# Side-chain substitutions in a minibinder against a bacterial ribonucleoside-diphosphate reductase

Target, a bacterial ribonucleoside-diphosphate reductase: MCPQSTSSSPAGSASSKQSYESDIRRSYLPATRQSVTHKFAIGGHEGYLTIGLREDGTPGEVFIKMSKEGSTLSGLLQAFCRAFSLALQYGLPIEAAIERFIDMRFEPMGHTTNPDIPEVKSIIDYTARYLRHHFTDAAEKALAPSGGADSDENGSGGKQGSGSESN

Starting binder: MTPEELYEEFKRRYPNVHPLLFLLFDGIYSSNNPGGMRKLLEFFRRVDVENASEEDIEEALEIAEEILEEQ

Computed backbone of the complex, before any changes:
């Protein structure tokens, strides 16, 4: 078993869904599994993003819950999470899945409490950027130059990557 | 038709498709299943994919789940 640990290069299912079960039915997540739960706020609206992990540490499902739920927004987020989780379980590379949702626009949007992702165009945009930042190698660590942080190197020493790396 | 030909037809026919419907189609495309792609495309011809309702999206999710369970 040579290590193509190409490391997690993109999620192990590397290219187009080459996971070891890529051509059989939906991949299972175990009944008890590790997850990351991340609190966020966008434009003052708080919520939680929970990412269920496969045993190899890659995302296999996502959930979003807003602190004040109960409307059309909640329905949209549940549908997104179901569709996104199905796509991951089909073997769609996570980079491909998130790219379609970067910059998706709907309220609430705006400034966030996460310095790595300071501004977003929707909760789904935030989710895509969060996954890109934490579960792919290309966006955050390999390309995050040292300084670029926000416009100046404010905090660059600490971790600027996300501040405003795109500038 | 090949999966790539179906994918190009999809993009050409539905340039403004609802993002969740696109995601489901993209997932089925990544599994290399042209029969499943045609099944979902037949559904898309019956709905307004640009302004899909919650019911339309729910039905698409059910169809996608069935397609995957049969792979």
């Amino acid at each position: 078993m040579c290590p193509q640990s190409t490391s997690s290069s993109p999620a192990g299912s590397a290219s187009s869904k080459q996971s070891y079960e890529s051509d059989i039915r939906r991949s299972y997540l175990p009944a008890t599994r590790q997850s990351v739960t991340h609190k966020f706020a966008i434009g003052g609206h708080e919520g939680y993003l929970t990412i269920g992990l496969r045993e190899d540490g890659t995302p296999g499902e996502v959930f979003i819950k807003m602190s004040k739920e109960g409307s059309t927004l909640s329905g949209l987020l549940q549908a997104f999470c179901r569709a996104f989780s199905l796509a991951l379980q089909y073997g769609l590379p996570i980079e491909a899945a998130i790219e379609r949702f970067i910059d998706m626009r709907f309220e609430p949007m705006g400034h966030t409490t996460n310095p790595d992702i300071p501004e977003v165009k929707s909760i789904i945009d935030y989710t895509a950027r969060y996954l890109r930042h934490h579960f792919t190698d290309a966006a955050e660590k390999a390309l995050a130059p040292s300084g670029g942080a926000d416009s100046d190197e404010n905090g660059s020493g600490g971790k600027q990557g996300s501040g405003s790396e795109s500038n | 038709m090949t999966p790539e030909e179906l994918y190009e037809e999809f993009k050409r026919r539905y340039p403004n498709v609802h993002p969740l419907l696109f995601l489901l189609f993209d997932g089925i495309y990544s599994s290399n299943n042209p029969g499943g792609m045609r099944k979902l495309l037949e559904f898309f011809r019956r709905v307004d994919v640009e302004n899909a309702s919650e019911e339309d999206i729910e039905e698409a999710l059910e169809i996608a789940e069935e397609i995957l369970e049969e792979q």

All structures and binding changes described here were predicted by computation, and none was observed in an experiment.

## 1. L24N

Carrying L24N, the binder was severely impaired in predicted binding relative to the parent sequence, the best design up to that point. L24, in the binder's second helix, had rested against target A83 and L86, and the variant could not be placed on the target with confidence. Asparagine probably suited this nonpolar patch poorly, because burying an amide without hydrogen-bond partners is costly.

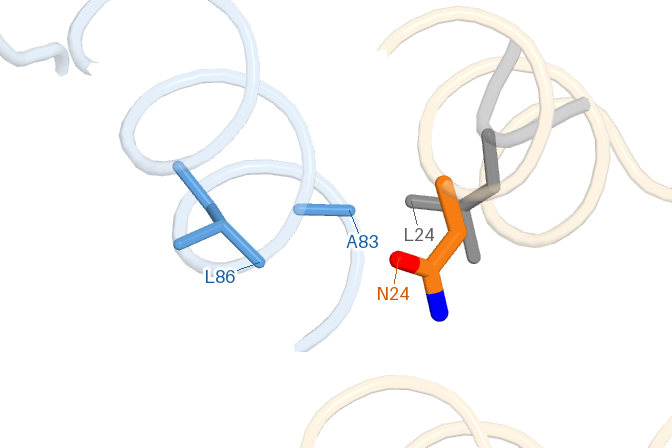
L24N beside target A83 and L86, with the old side chain in gray, the new one in orange and target residues in blue. Each close-up shows one of several predicted models, with close polar atoms joined by dashes; the text counts only contacts that most of the models share.

## 2. L23V

With L23V, predicted binding deteriorated sharply. The neighboring leucine had reached target A83, F84, A87 and F101, whereas the valine variant gave no reliable binding geometry. Valine is one carbon smaller and branches nearer the backbone, and this particular sequence may have been unable to accommodate the shorter reach.

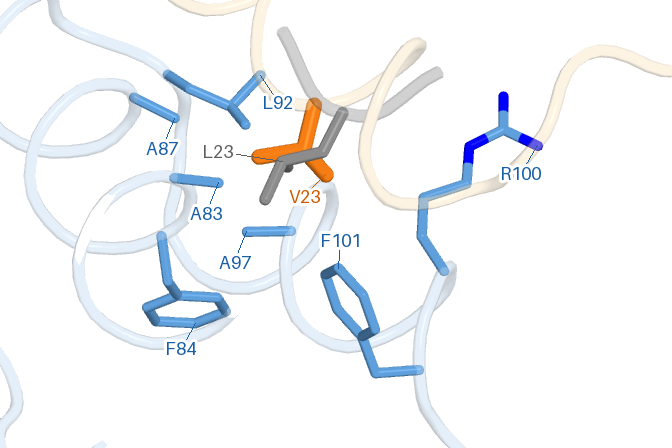
L23V among target A83, F84, A87 and F101.

## 3. L61I

When L61I was modeled, the complex was stabilized, and the variant became the parent sequence. Leucine at this position in the binder's fourth helix had touched target R82 and A83. Isoleucine kept both contacts and added A79. Moving the branch point preserved size and hydrophobicity, and it may have given a closer fit to the target helix in this background.

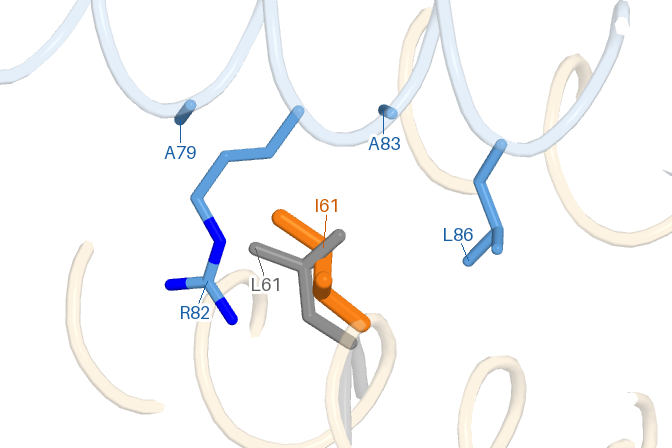
L61I beside target A79, R82, A83 and L86.

## 4. I28K + E58Y + E65I

The binder carrying I28K + E58Y + E65I was predicted to bind far less well than the parent sequence. Binder I28 had lain against target Y90, while E58 and E65 had both formed salt bridges to target R82, with E65 also touching L86. The variant adopted a different pose, in which none of the new residues held a lasting contact. Removing both acidic partners of R82 was a plausible cause, although the three effects could not be separated.

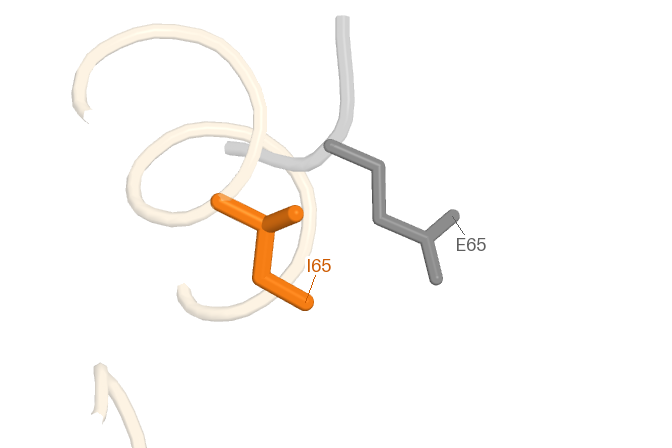
E65I, with the old binder laid onto the new pose and no target residue near enough to be drawn.

## 5. F22Q + L23V + E50D

Predicted binding improved with F22Q + L23V + E50D, and all three substitutions passed into the parent sequence. Binder Q22 lay against target R100, as the phenylalanine had. V23 retained target A83, A97 and F101 but gave up F84 and A87, and binder loop position 50 had no persistent target contact with either acid.

The contacts did not explain the gain, and no single substitution could be credited. L23V had been very unfavorable in variant 2, so its effect apparently depended on the accompanying changes or on the inherited I61.

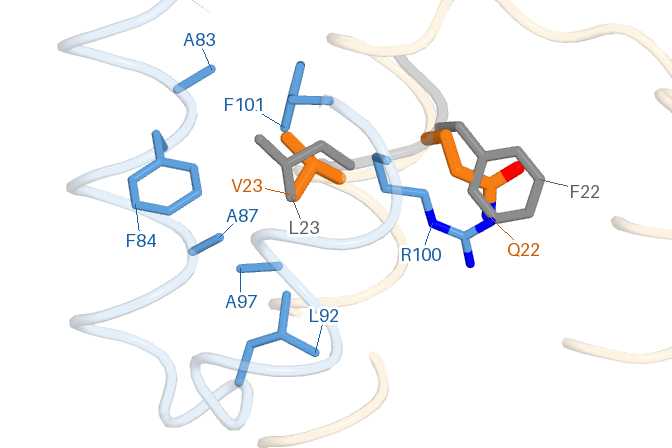
L23V and F22Q near target A83, A97, R100 and F101.

## 6. P19G + L24F + L68M

When P19G + L24F + L68M was modeled, the complex was greatly destabilized and its geometry became uncertain. In the parent sequence, P19 had touched target F101, and L24 had covered A83 and L86. Binder L68 had met target R26 and Y90, with a backbone hydrogen bond to the latter. Glycine removes a rigid ring, phenylalanine adds bulk and methionine adds flexibility, and any of these could have disturbed the fit.

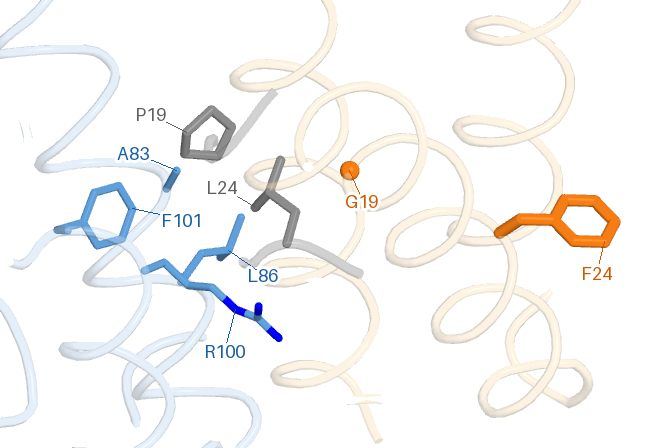
L24F and P19G laid onto the earlier design's pose, near target A83, L86, R100 and F101.

## 7. E65M

Carrying E65M, the binder was strongly impaired in predicted binding. Methionine preserved the contact with target L86 but could not form the glutamate's salt bridge to R82. A new contact between binder E54 and target G75 did not compensate. Because this substitution was made alone, it suggested that position 65 needed its negative charge and that nonpolar contact was insufficient.

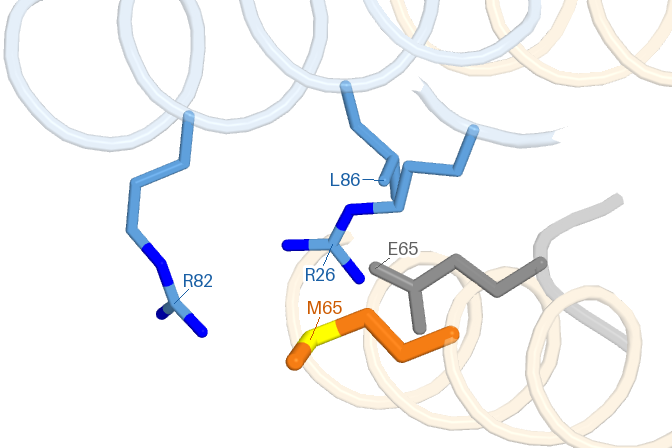
E65M beside target R26, R82 and L86.

## 8. L68I

With L68I, predicted binding persisted essentially unchanged, and the parent sequence was retained. Near the end of the binder's fourth helix, isoleucine kept the contacts with target R26 and Y90 and the backbone hydrogen bond to Y90. It added contacts with target L86 and Q89 and a backbone hydrogen bond to R26. The site appeared to accept either isomer, and the additional contacts brought no clear benefit.

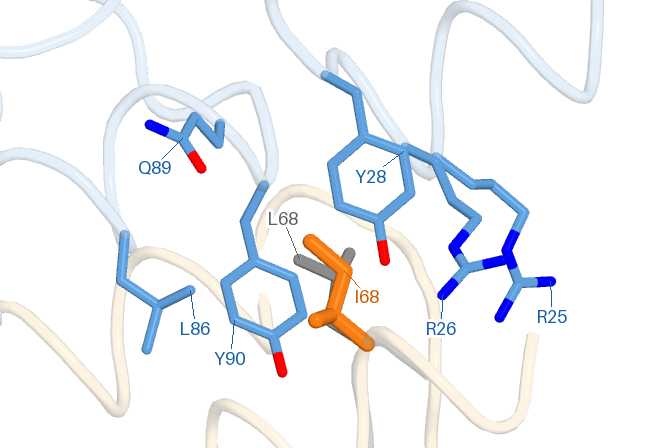
L68I near target R26, L86, Q89 and Y90.

## 9. I67V

When I67V was modeled, the complex was about as stable as before, and the substitution was not kept. Both side chains at this fourth-helix position touched target Y90, and binder V23 gained a contact with target R100. The extra carbon of isoleucine seemed dispensable as long as a branched, nonpolar group still met the ring.

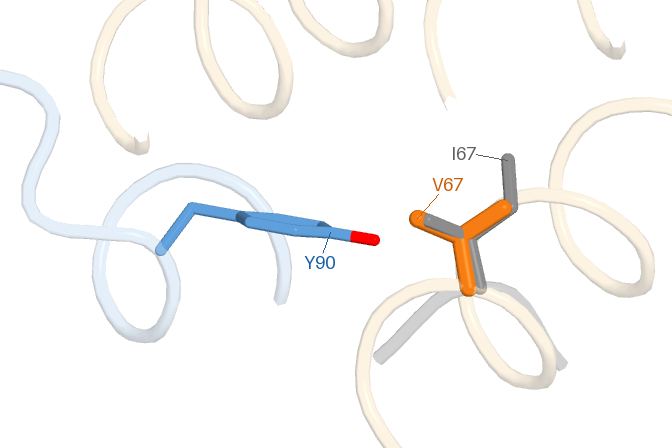
I67V beside target Y90, with the old binder laid onto the new pose.

## 10. E54D

The binder carrying E54D was impaired in predicted binding. E54, in the fourth helix, had only grazed target G75. The shorter aspartate made no sustained contact, while binder P19 picked up target M104. Such small changes hardly explained the decline, though aspartate's weaker preference for helices may have contributed.

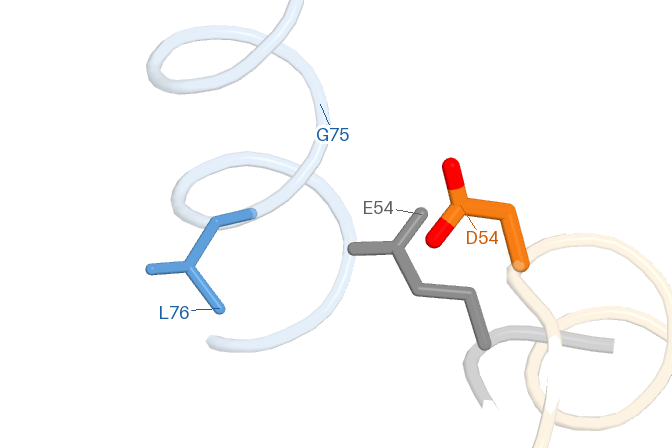
E54D near target G75 and L76.

## 11. L24F + D26E + E69N

Predicted binding deteriorated greatly with L24F + D26E + E69N, and no dependable pose emerged. Binder L24 had fitted against target A83 and L86, and D26 had combined a contact with target L92 and a salt bridge to R100. Binder E69 had lacked a stable target partner. Crowding by the aromatic ring or displacement of the carboxylate could have been responsible. L24F was shared with variant 6 but was not isolated in either.

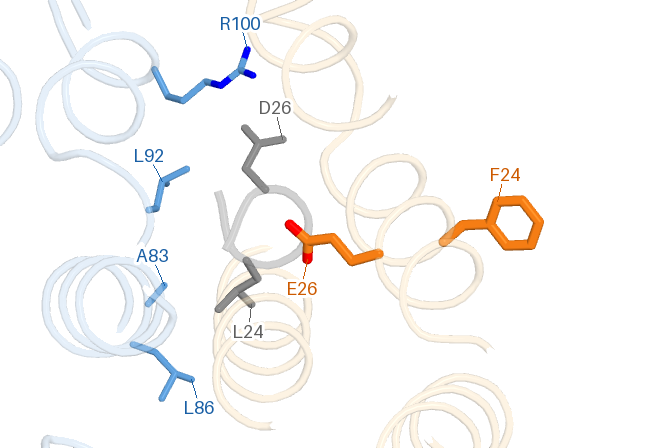
L24F and D26E laid onto the earlier design's pose, near target A83, L86, L92 and R100.

## 12. I28V

When I28V was modeled, the complex was practically unaffected, so isoleucine stayed in the parent sequence. Valine maintained the contact from the binder's second helix to target Y90, and binder V23 again reached target R100. As at position 67, a compact aliphatic side chain appeared sufficient beside the tyrosine.

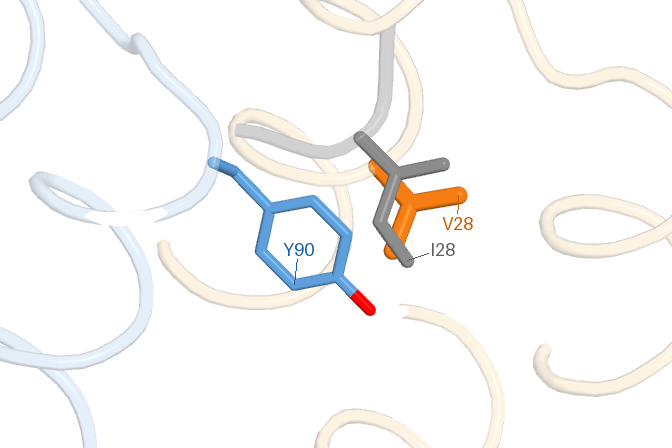
I28V beside target Y90.

## 13. L20T + E65R + Q71N

Carrying L20T + E65R + Q71N, the binder was predicted to be severely impaired in binding, and its placement was unreliable. Binder L20 had nestled against target A79, F80 and F101, E65 had paired with R82 and touched L86, and the terminal Q71 had just brushed Y90. Threonine offered less nonpolar surface, and arginine put a positive charge where an acid had faced target R82. Either change could have accounted for the loss.

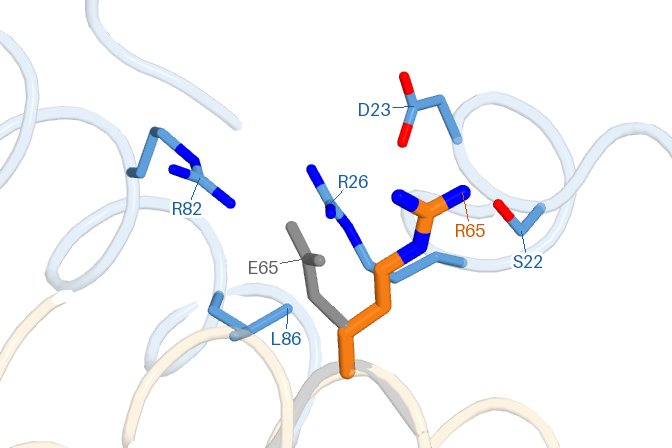
E65R laid onto the earlier design's pose, near target R26, R82 and L86.

## 14. L24V

With L24V, predicted binding fell steeply. Valine still touched target A83 but no longer reached L86. Farther away, binder S30 lost its hydrogen bond to the backbone of target L92, and binder I67 lost contact with Y90. Taken with the asparagine and phenylalanine variants, this suggested that position 24 required leucine's length and shape as well as its hydrophobicity.

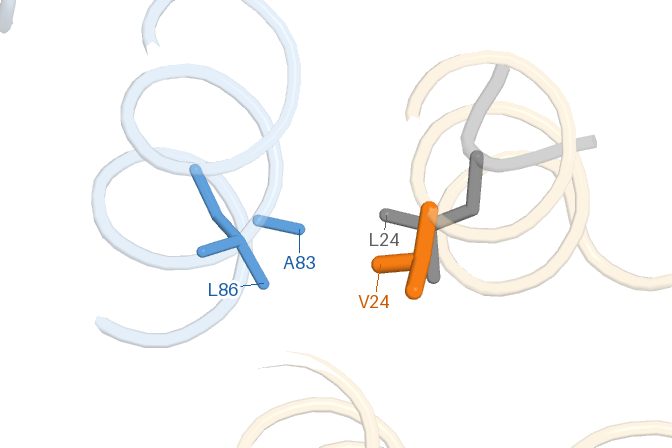
L24V beside target A83 and L86.

## 15. I28W

When I28W was modeled, the complex was strongly destabilized. Tryptophan still touched target Y90, but binder I67 no longer did, and the hydrogen bond from binder S30 moved from the backbone of target L92 to that of G91. The large indole probably crowded a site where isoleucine and valine had fitted, disturbing the contacts around it.

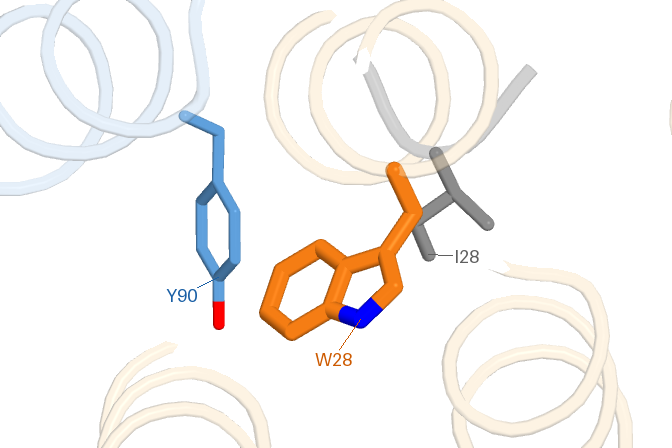
I28W beside target Y90.

## 16. Q22Y + D26E + S53D

The binder carrying Q22Y + D26E + S53D fared far worse than the parent sequence in predicted binding. Binder Y22 remained against target R100, but E26 lacked the aspartate's salt bridge to it and only skimmed L92. Binder loop position 53 held no steady contact before or after. The pose shifted, with loss of the S30 hydrogen bond to target L92 and the I67 contact with target Y90. Conserving the charge had not conserved the ion pair, although D26E could not be blamed alone.

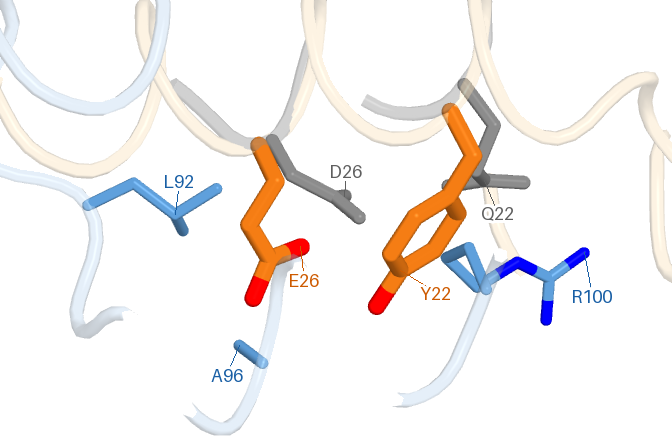
D26E and Q22Y near target L92, A96 and R100.

## 17. D26Q + I61S + E65D

Predicted binding deteriorated drastically with D26Q + I61S + E65D, leaving no well-defined pose. Glutamine removed the charge that had paired with target R100, serine withdrew nonpolar bulk from target A79, R82 and A83, and aspartate shortened an acid that had reached R82. Each was a plausible liability, but their shares remained unknown.

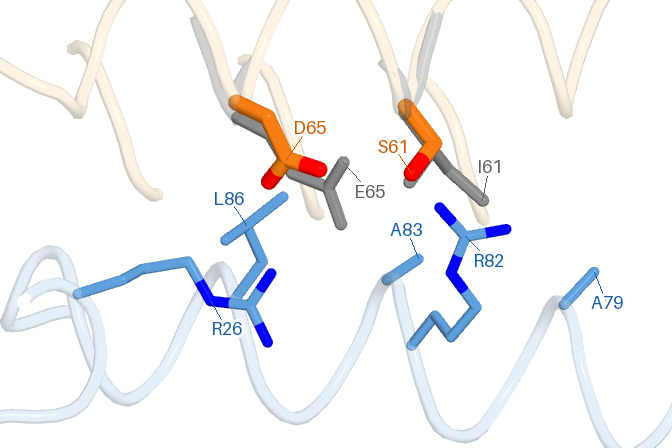
I61S and E65D laid onto the earlier design's pose, near target A79, R82, A83 and L86.

## 18. I28Y

When I28Y was modeled, the complex was greatly destabilized. The binder's new tyrosine touched target Y90 and formed a hydrogen bond to it, and binder E54 gained contact with target G75. However, Y90 lost both its contact with binder I67 and its backbone hydrogen bond with binder L68. As with tryptophan, aromatic bulk seemed to disrupt the fourth helix's hold on Y90, at a cost that one new hydrogen bond did not repay.

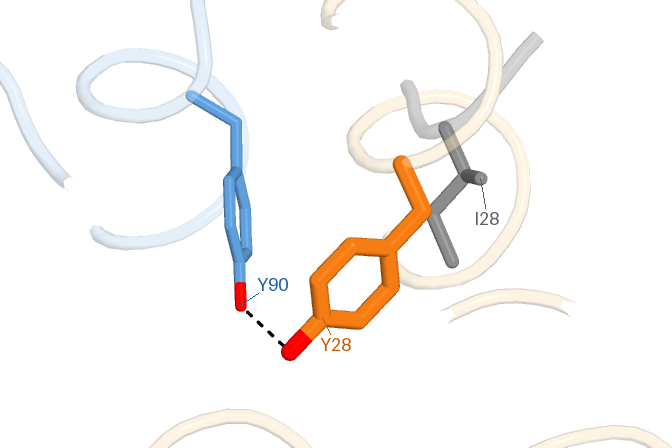
I28Y beside target Y90.

## 19. I61L

Carrying I61L, the binder was improved in predicted binding, and the substitution was kept. The restored leucine touched target A79, R82 and A83, just as isoleucine had, while binder L20 gained a contact with A83. This reversed the substitution of variant 3, yet each step was favorable in its own setting. The contacts at position 61 did not explain why, but the intervening changes, perhaps the smaller V23 that also touched target A83, may have altered which isomer fitted best.

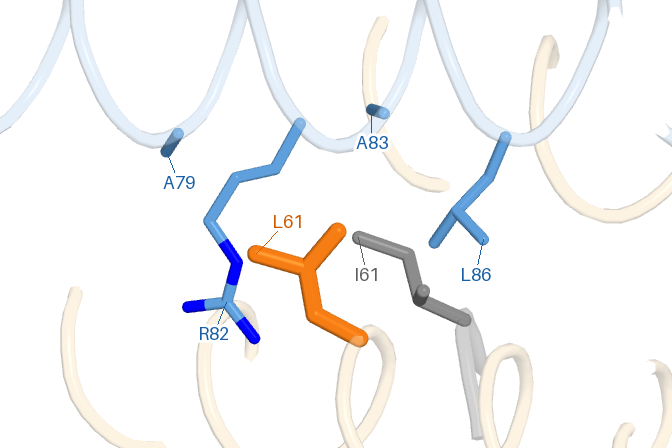
I61L beside target A79, R82, A83 and L86.

## The resulting design

Variant 19 was the best design overall. It differed from the starting binder by F22Q + L23V + E50D and was predicted to bind far better, through a confidently modeled interface.

Final binder: MTPEELYEEFKRRYPNVHPLLQVLFDGIYSSNNPGGMRKLLEFFRRVDVDNASEEDIEEALEIAEEILEEQ

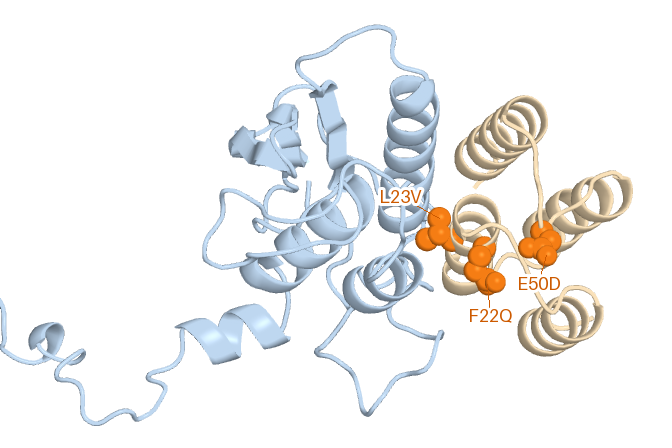
The whole final complex, with the target in pale blue, the binder in pale orange and the side chains that differ from the start as orange spheres.

## What the predictions favored

The predictions favored an aliphatic center, formed by binder positions 20, 23, 24 and 61, over target A79, F80, A83, L86 and F101. Leucine was preferred at 24 and retained at 20. Valine at 23 was accepted only alongside other changes, and the choice between leucine and isoleucine at 61 depended on the background.

Acids flanked this center, with binder D26 facing target R100, and E58 and E65 facing target R82. The evidence was clearest for E65, since positions 26 and 58 were changed only in combinations. Binder Q22 and a hydrogen bond from Y7 also engaged R100 in the final model.

Around target Y90, the predictions favored modest, branched side chains: isoleucine or valine at binder positions 28 and 67, and leucine or isoleucine at 68. These were compatible with the backbone hydrogen bonds linking binder A64 and L68 to Y90, and with the bond from binder S30 to the backbone of target L92.

The changes to avoid, on these predictions, were a polar or shorter residue at binder position 24, an aromatic ring at 28, loss of the charge at 65 and, to a lesser degree, shortening of E54. Phenylalanine at 24 and replacements for D26 were also suspect, having appeared only in strongly disfavored combinations.